An arginine on one of the target's helices sits in the middle of this site, with a second arginine a turn away, a leucine beside it and acidic residues around the edges. The target is a GAF domain-containing protein from Atopobiaceae, possibly just one domain of it, and the binder is a 121-residue nanobody. All structures and binding outcomes here were computed, and none was measured in an experiment.

Target sequence: MAEKVDYSLVAEQLKELAEGDERWLPALSNAAALIWDQVSDINWVGFYLVDGADDQSLVLGPFQGRVACTSIPFGSGVCGTAAREDAAQLVPDVHAFPGHIACDSASKSEVVVPLHRQLSDGSQQVVGVLDCDSPEKARFTECDLRGFRLLASVIEESVALVPYR

Starting nanobody: EVQLVESGGGTVQPGGSLRLSCEVSGTIFRIKLAGWDRQAPGKQRELVATISGLGYTDYADSVKGRFAISRDKDKNTVYLEMNNLKPEDTAVYYCDVFYFNDERLGLGDSWGQGTQVTVSS

Modelled complex:
Amino acid sequence: MAEKVDYSLVAEQLKELAEGDERWLPALSNAAALIWDQVSDINWVGFYLVDGADDQSLVLGPFQGRVACTSIPFGSGVCGTAAREDAAQLVPDVHAFPGHIACDSASKSEVVVPLHRQLSDGSQQVVGVLDCDSPEKARFTECDLRGFRLLASVIEESVALVPYR
Amino acid sequence: EVQLVESGGGTVQPGGSLRLSCEVSGTIFRIKLAGWDRQAPGKQRELVATISGLGYTDYADSVKGRFAISRDKDKNTVYLEMNNLKPEDTAVYYCDVFYFNDERLGLGDSWGQGTQVTVSS
């Protein structure tokens, strides 16, 4: 059984760090490090950003963990599905997920939440995903999903998110 | 301190609609995540829908296409529009919010209350 994560505390710390420097590279780098430190029983956490050149793929952003895929098409794997569908993905067994991309063979479960920016007309644009993997099946619960959605909401409003250029 | 009051529940026939409201009162604050959970008798509480500070919405698979979460920033109210209701939607519905007041993240929630939704023939 995984230890309970204090997502409220993590969210407060994320907001504070990003208010100090809202540029996406340093802010997301520290966000990944913070989540890595505070969320137990995970083997990868980080970000993919929408490729600004074609808007149909994700490019590897800041992360903690082992080497990862550098590019993921929309609709491929858990991250690509989250980006294409603009919907969070809570996956108890990644090897049972249709179209799974095995970037790290040690990962068994995964949670992915999309990240957005608000455009000048008030509409929302998917600009990336927050992705977290665990070597344990069913590591992430609905409580964790709510926690990651909270973290994503704080990131969206505190970090100057843009597509990768 | 933030207080939540859920309302809008009731009894409807299958296929009917209800609109739940969650009125958030207290000091002025910025909602970062609001959501609705539900709990049917003898079942675990489950997440139904969330809405982020920017308005991004997400839903449980069982309610996608039938339920819509929204908020009114001017009135500090969170809504759940429930359409095409089914007997399995019968539950007590709870609202929660995460908010920043200045530098502190608070949790508003309606423990011990909620609003009953009953779908029966």
């Amino acid at each position: 059984m995984a230890e309970k994560v204090d997502y409220s505390l993590v969210a407060e710390q994320l907001k504070e760090l990003a208010e100090g420097d809202e540029r996406w590279l340093p802010a997301l780098s520290n966000a990944a490090a913070l989540i890595w430190d505070q969320v137990s029983d995970i083997n990868w956490v980080g970000f993919y950003l929408v490729d600004g050149a074609d808007d149909q793929s994700l490019v590897l952003g800041p992360f903690q963990g082992r080497v990862a895929c550098t590019s993921i098409p929309f609709g491929s794997g858990v991250c690509g599905t989250a980006a294409r569908e603009d919907a969070a993905q809570l996956v108890p067994d990644v090897h049972a997920f249709p179209g799974h991309i095995a970037c790290d063979s040690a990962s068994k479960s995964e949670v992915v939440v999309p990240l957005h920016r608000q455009l000048s007309d008030g509409s929302q644009q998917v600009v990336g995903v927050l992705d977290c993997d665990s070597p344990e099946k069913a590591r992430f619960t609905e409580c964790d999903l709510r926690g990651f959605r909270l973290l994503a909401s704080v990131i969206e409003e505190s970090v100057a998110l843009v597509p990768y250029r | 301190e933030v207080q939540l009051v859920e309302s809008g529940g009731g009894t409807v026939q299958p296929g009917g609609s209800l609109r739940l409201s969650c009125e958030v009162s207290g000091t002025i604050f910025r909602i970062k995540l609001a959501g609705w959970d539900r709990q049917a008798p003898g079942k675990q509480r489950e997440l139904v829908a969330t809405i982020s500070g920017l308005g991004y919405t997400d839903y449980a698979d069982s309610v996608k296409g039938r339920f819509a979460i929204s908020r009114d920033k001017d009135k500090n109210t969170v809504y759940l529009e429930m359409n095409n209701l089914k007997p399995e939607d019968t539950a007590v519905y709870y609202c929660d919010v995460f908010y920043f007041n200045d530098e502190r993240l608070g949790l508003g929630d309606s423990w011990g209350q909620g609003t009953q939704v009953t779908v029966s023939s």

Numbering runs sequentially along each chain, without an antibody scheme. In the starting model, that central arginine, the target's Arg149, met the nanobody's Leu33, Thr50 and Asp58. The target's Arg146 formed salt bridges with the nanobody's Asp37 and Asp96. Each round mutated the parent sequence, meaning the best nanobody up to that point, and was compared with it.

## Round 1: K32I

Lys32 in CDR1 formed a salt bridge with the target's Glu157 and a backbone hydrogen bond to its Ser153. With K32I, predicted affinity increased, and the variant became the parent sequence.

Ile32 still lay against Glu157, while the nanobody's Arg30 took over the salt bridge. The nanobody's Gly53 lost its hydrogen bond to Ser153, and its Leu54 lost contact with Glu157. A branched hydrophobic side chain probably suited this stretch of helix, near the target's Leu150 and Val154.

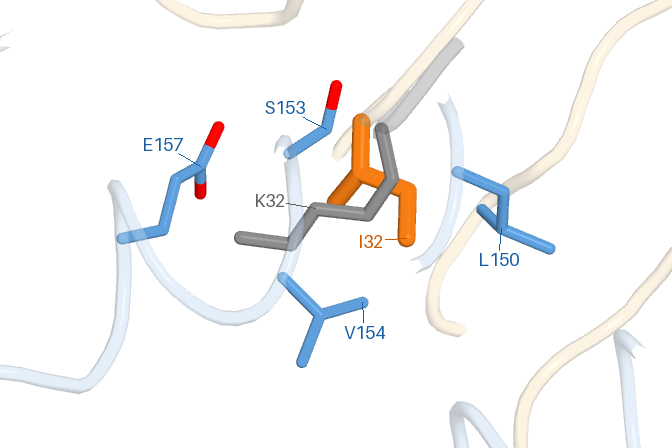
K32I, with the old side chain in gray, the new one in orange and the target's Leu150, Ser153, Val154 and Glu157 in blue. Here and below, any dashes link polar atoms that lie close in one sampled model; the description keeps to bonds found in a majority of the models.

## Round 2: D58N

D58N removed the charge from Asp58 in CDR2, which in this parent's model only grazed the target's Ala88. The result was a large predicted loss.

The model could no longer place the nanobody reliably. So faint a contact does not explain that, but Asp58 had paired with the target's Arg149 in the starting complex, so the charge may have mattered.

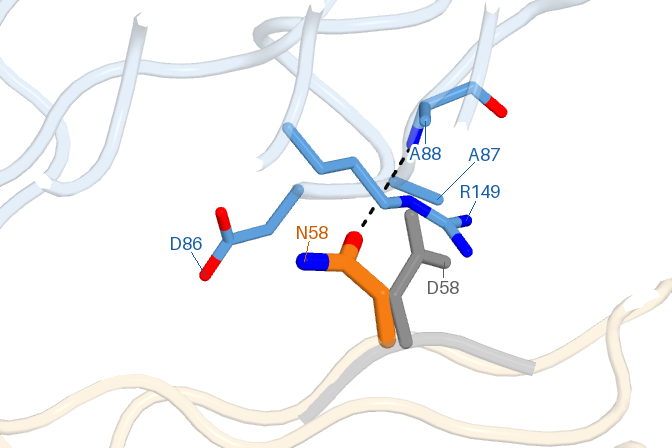
D58N beside the target's Asp86, Ala87, Ala88 and Arg149.

## Round 3: L33N

Leu33 in CDR1 rested against the target's Arg149 and Leu150. L33N was predicted to impair binding severely.

No dependable complex emerged. Asparagine is close to leucine in size, but its polar amide is probably a poor cover for a leucine and the aliphatic stem of an arginine.

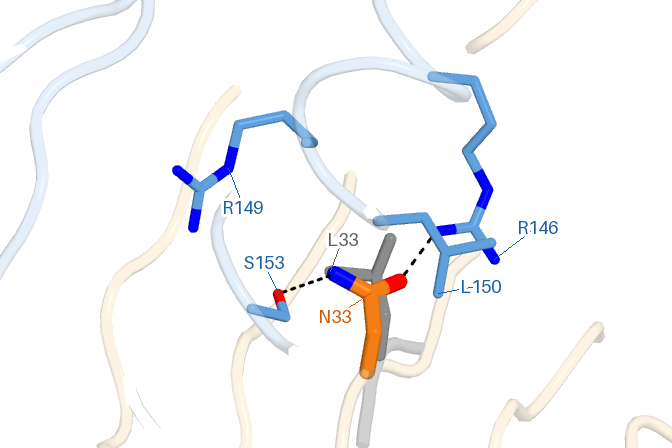
L33N with the target's Arg146, Arg149, Leu150 and Ser153.

## Round 4: L105V

L105V shortened a CDR3 residue that by then only brushed the target's Glu19. This variant was predicted to bind more tightly and was carried forward.

Val105 made no consistent contact with the target, and the nanobody's Tyr56 lost its contact with the target's Arg149. Neither change explains the gain.

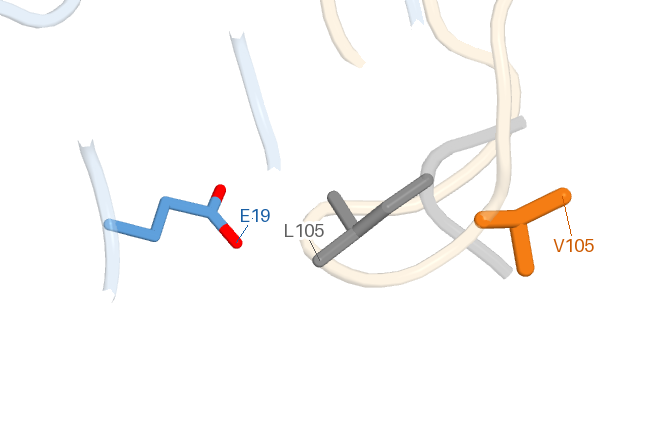
L105V near the target's Glu19.

## Round 5: R30G

Arg30 in CDR1 held the salt bridge to the target's Glu157. Predicted affinity decreased with R30G, so the parent sequence stayed.

Gly30 made no lasting contact, although the nanobody's Leu107 reached the target's Ala11. Losing the charge pair was a plausible cost in this particular background.

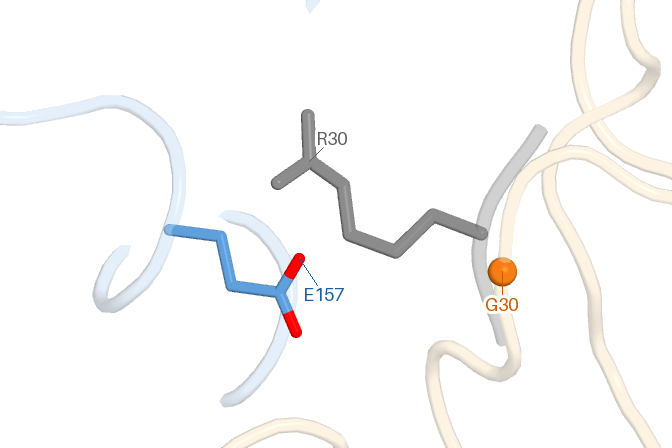
R30G and the target's Glu157.

## Round 6: I32L, D58N, L107I

Before these mutations, Ile32 lay against the target's Ser153 and Val154, Asp58 was salt-bridged to its Arg149, and Leu107 in CDR3 touched its Leu150. The triple mutant was predicted to bind more weakly and was dropped.

Leu32 shifted to Leu150, and Ile107 moved to the target's Ala11 and Glu12. Asn58 stayed against Arg149 and hydrogen-bonded to the backbone of the target's Ala88, but could not form a salt bridge. That may have contributed, though the blame cannot be divided. Unlike in round 2, the complex held together with Asn58.

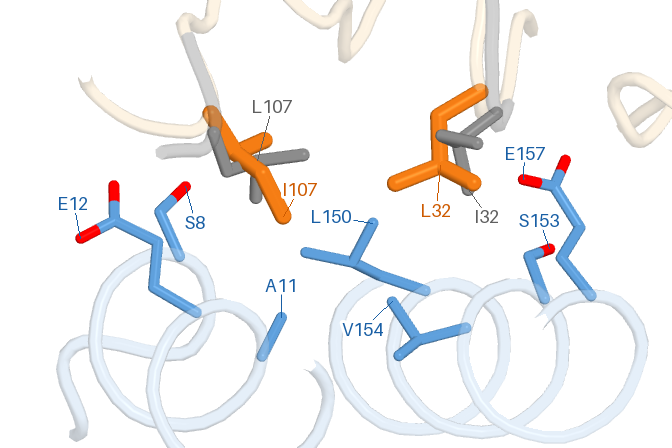
I32L and L107I among the target's Ser8, Ala11, Glu12, Leu150, Ser153, Val154 and Glu157.

## Round 7: D109M

Asp109 in CDR3 made only glancing contact with the target's Ser8. D109M was predicted to be neutral and was not kept.

Met109 was just as marginal against Ser8, and the nanobody's Leu47 gained a contact with the target's Arg146. With so little target within reach, the extra hydrophobic surface probably had nothing to bury against.

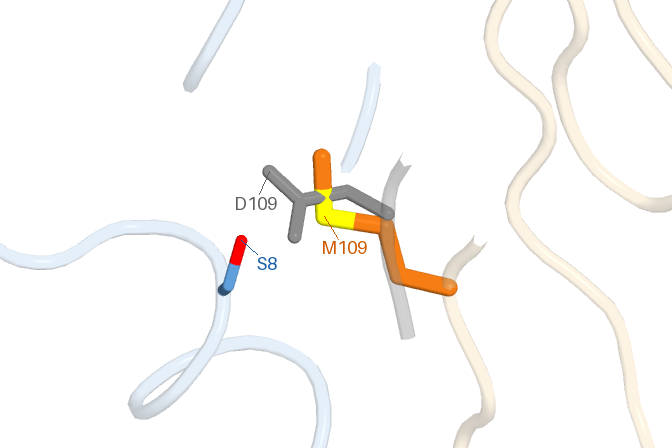
D109M near the target's Ser8.

## Round 8: F29L, L33G, D58K

Phe29 in CDR1 had no regular partner on the target, Leu33 covered the target's Arg149 and Leu150, and Asp58 paired with Arg149. Together, the mutations were predicted to be strongly deleterious.

The model found no convincing binding mode. Glycine removed a hydrophobic contact, and lysine put a positive charge beside an arginine. Either could have been damaging, but no mutation was isolated.

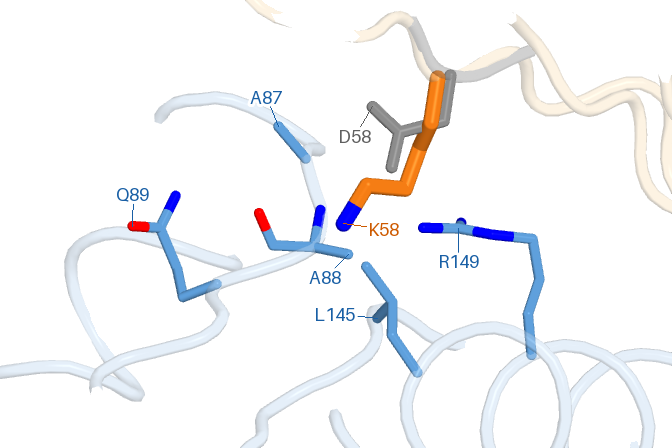
D58K, laid onto the earlier design's pose, with the target's Ala87, Ala88, Gln89, Leu145 and Arg149.

## Round 9: G106S

G106S added a small side chain to a CDR3 glycine that just skimmed the target's Glu12. It brought a predicted gain and joined the parent sequence.

Ser106 did not engage the target consistently, while the nanobody's Asp58 settled against the target's Ala88. Serine allows fewer backbone conformations than glycine and may have steadied the loop, but the contacts do not establish this.

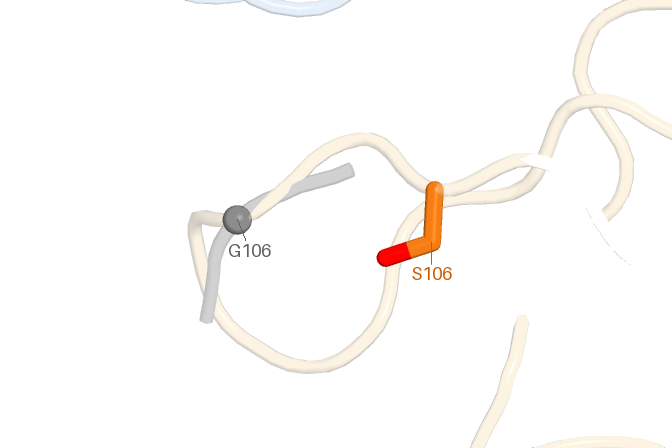
G106S, with the old binder laid onto the new pose and no target residue close enough to draw.

## Round 10: N101D

Asn101 in CDR3 made no persistent contact with the target. With N101D, predicted affinity decreased sharply.

Asp101 made none either, but contacts vanished elsewhere: the nanobody's Ile32 left the target's Leu150, and its Leu47 and Thr50 lost hydrogen bonds to the target's Glu142 and Arg149, respectively. The added charge may have acted indirectly, by disturbing the loop.

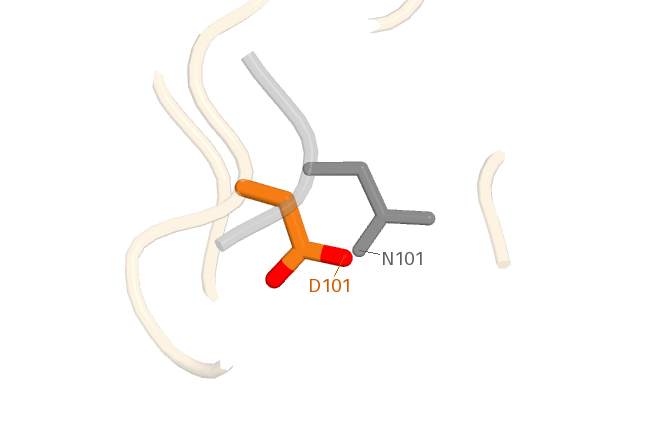
N101D, with no target residue close enough to draw.

## Round 11: D109H

In this parent, Asp109 had no stable contact with the target. D109H was predicted to impair binding and was set aside.

His109 also stayed clear of the target. The nanobody's Phe100 gained the target's Val154, but the nanobody's Ile32, Thr50 and Asp58 lost contacts with Leu150, Arg149 and Ala88, respectively. Nothing at position 109 itself explained that shift.

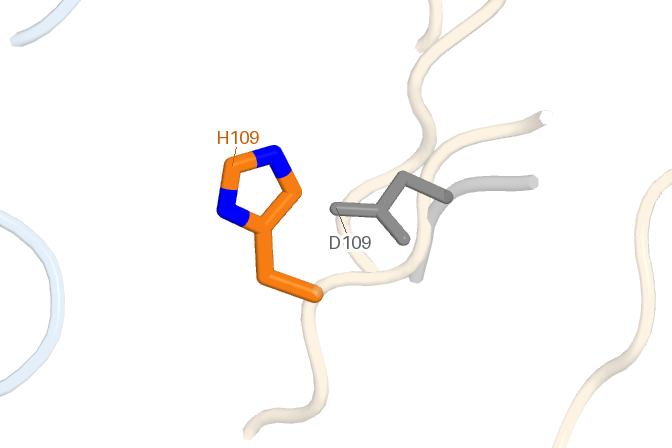
D109H, with the old binder laid onto the new pose and no target residue close enough to draw.

## Round 12: L33M, G53N, F100A

Leu33 sat on the target's Arg149 and Leu150, Gly53 in CDR2 hardly reached its Glu157, and Phe100 in CDR3 leaned on its Lys15. The combination was predicted to bind much more weakly.

Met33 and Ala100 kept the same partners, and Asn53 hydrogen-bonded to Glu157. A few other contacts appeared, but the nanobody's Ile32, Leu47 and Thr50 lost the same ones as in round 10. The new contacts apparently did not make up for these, and no single mutation can be blamed.

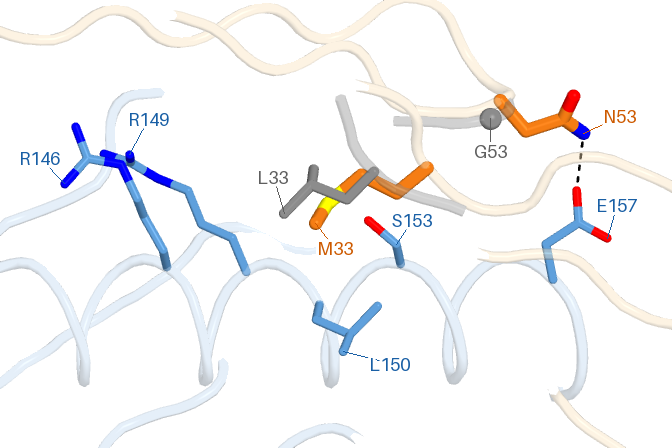
L33M and G53N with the target's Arg146, Arg149, Leu150, Ser153 and Glu157.

## Round 13: I32L, S52T, D58N

Ile32 touched the target's Leu150 and Ser153, and Ser52 in CDR2 lightly met its Ser153 and Glu156. Asp58 lay against the target's Ala87, Ala88 and Arg149, with a hydrogen bond to the Ala88 backbone. A large predicted loss followed these mutations.

The nanobody's placement became uncertain. D58N was a reasonable suspect given round 2, but I32L and S52T were never tested alone.

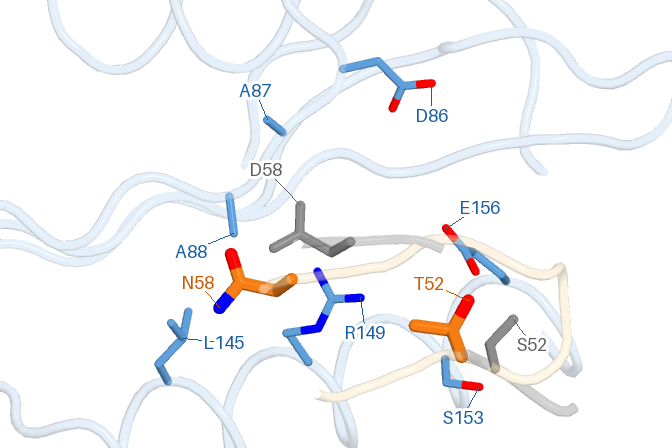
D58N and S52T with the target's Asp86, Ala87, Ala88, Leu145, Arg149, Ser153 and Glu156.

## Round 14: A34M

A34M enlarged a CDR1 residue that had no steady partner on the target. It was predicted to be highly deleterious.

Met34 did not engage the target either. The nanobody's Phe100 gained the target's Val154, and its Leu54 lost the target's Glu157, which hardly explains so large an effect. Methionine may have crowded the nanobody's own fold next to Leu33.

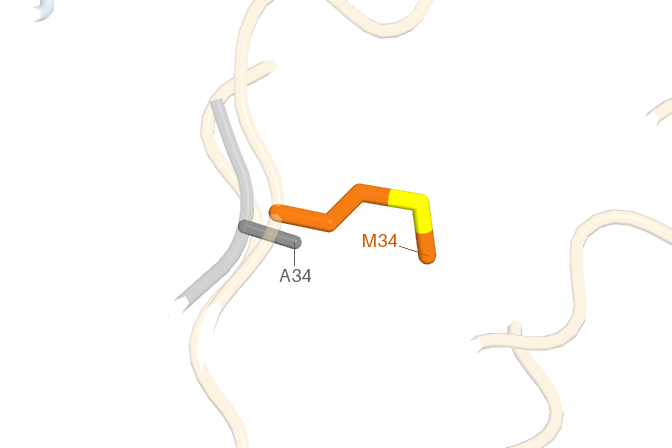
A34M, with no target residue close enough to draw.

## Round 15: L33E

L33E placed an acid where Leu33 covered the target's Arg149 and Leu150. Predicted affinity decreased steeply.

No reliable complex was modelled. Although arginines were nearby, this position probably needed nonpolar surface more than a complementary charge, in line with the asparagine result.

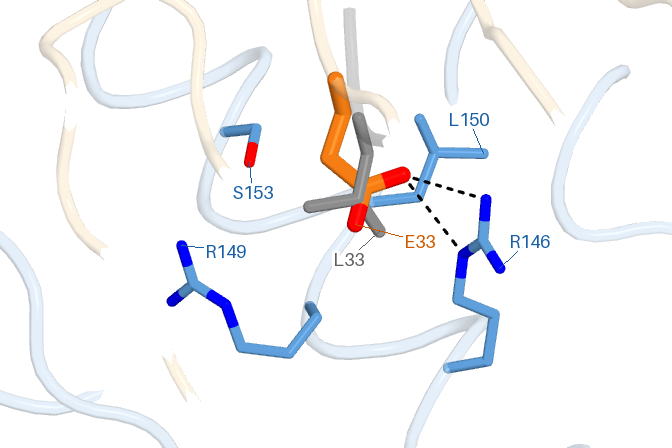
L33E with the target's Arg146, Arg149, Leu150 and Ser153.

## Round 16: R30G, G108L, D109H

Arg30 was salt-bridged to the target's Glu157, while Gly108 and Asp109 in CDR3 had no consistent target contacts. The set was predicted to improve binding and became the parent sequence.

Gly30 and Leu108 stayed off the target, and His109 only brushed its Ser8 and Arg146. The nanobody's Ile32 and Gly53 regained backbone hydrogen bonds to the target's Ser153, and its Leu107 met the target's Leu150, while its Val105 left Glu12. The gain may have come from this reseating. R30G and D109H had each been predicted losses alone, so context mattered, but G108L was never isolated and cannot take the credit.

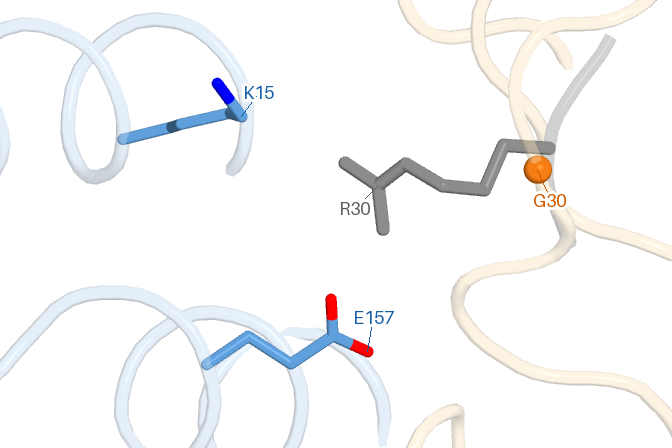
R30G with the target's Lys15 and Glu157.

## Round 17: Y56V

Tyr56 in CDR2 contacted the target's Asp86, Pro114, His116 and Arg149, and hydrogen-bonded to the Asp86 backbone. Y56V left predicted affinity about the same, and the parent kept its tyrosine.

Val56 touched the target's His116 and Gln124, while the nanobody's Thr50 gained a contact against Arg149. These may have compensated, suggesting that the ring was dispensable despite its broad reach.

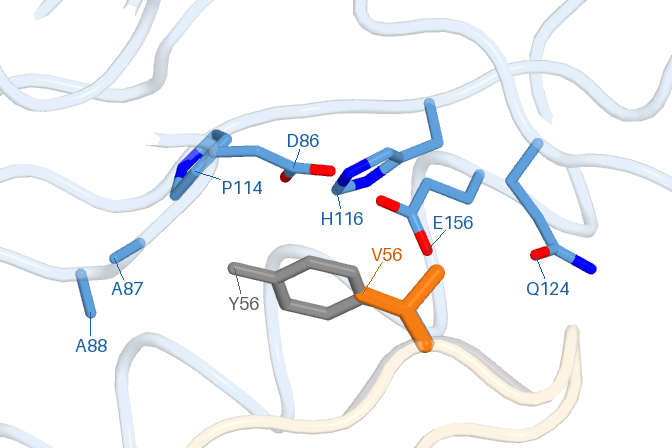
Y56V among the target's Asp86, Ala87, Ala88, Pro114, His116, Gln124 and Glu156.

## Round 18: V105K

Val105 made only slight contact with the target's Glu12. V105K was predicted to be neutral and was not adopted.

Lys105 likewise just grazed Glu12 and formed no salt bridge. It was probably too exposed to profit from the nearby acids.

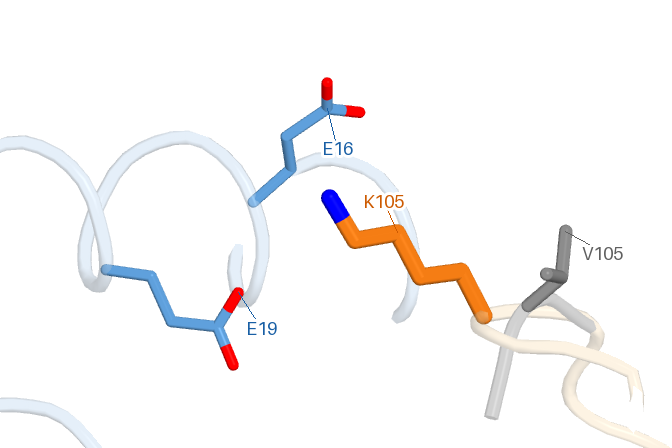
V105K near the target's Glu16 and Glu19.

The best design overall was the one from round 16, carrying R30G, K32I, L105V, G106S, G108L and D109H. It was predicted to bind far more tightly than the starting nanobody, with a confidently modelled interface.

Final nanobody: EVQLVESGGGTVQPGGSLRLSCEVSGTIFGIILAGWDRQAPGKQRELVATISGLGYTDYADSVKGRFAISRDKDKNTVYLEMNNLKPEDTAVYYCDVFYFNDERVSLLHSWGQGTQVTVSS

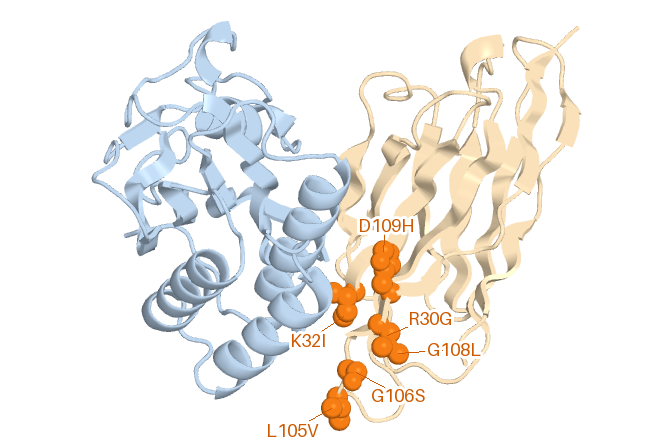
The whole final complex, with the target in pale blue, the binder in pale orange and the side chains that differ from the start as orange spheres.

The predictions favor a binder that covers the target's Arg149 and Leu150 with hydrophobic side chains and offers acids to its arginines. On the nanobody, that means leucine at 33, isoleucine at 32 against the target's Leu150 and Ser153, and aspartate at 58 for Arg149. The nanobody's Asp37 and Asp96 paired with the target's Arg146, its Phe98 covered Arg146 and Leu150, and its Leu47 and Thr50 supplied hydrogen bonds. These five were never mutated, so only the modelled structure supports them.

The predictions argue against polar or acidic residues at nanobody position 33, removing or reversing the charge at 58, methionine at 34 and aspartate at 101. They leave room for valine at 56 and lysine at 105. In CDR3 they favor Val105 over leucine and Ser106 over glycine, with Leu108 and His109 supported only together with Gly30. Those positions had little direct contact with the target, so changes there are best judged by what happens to the whole interface.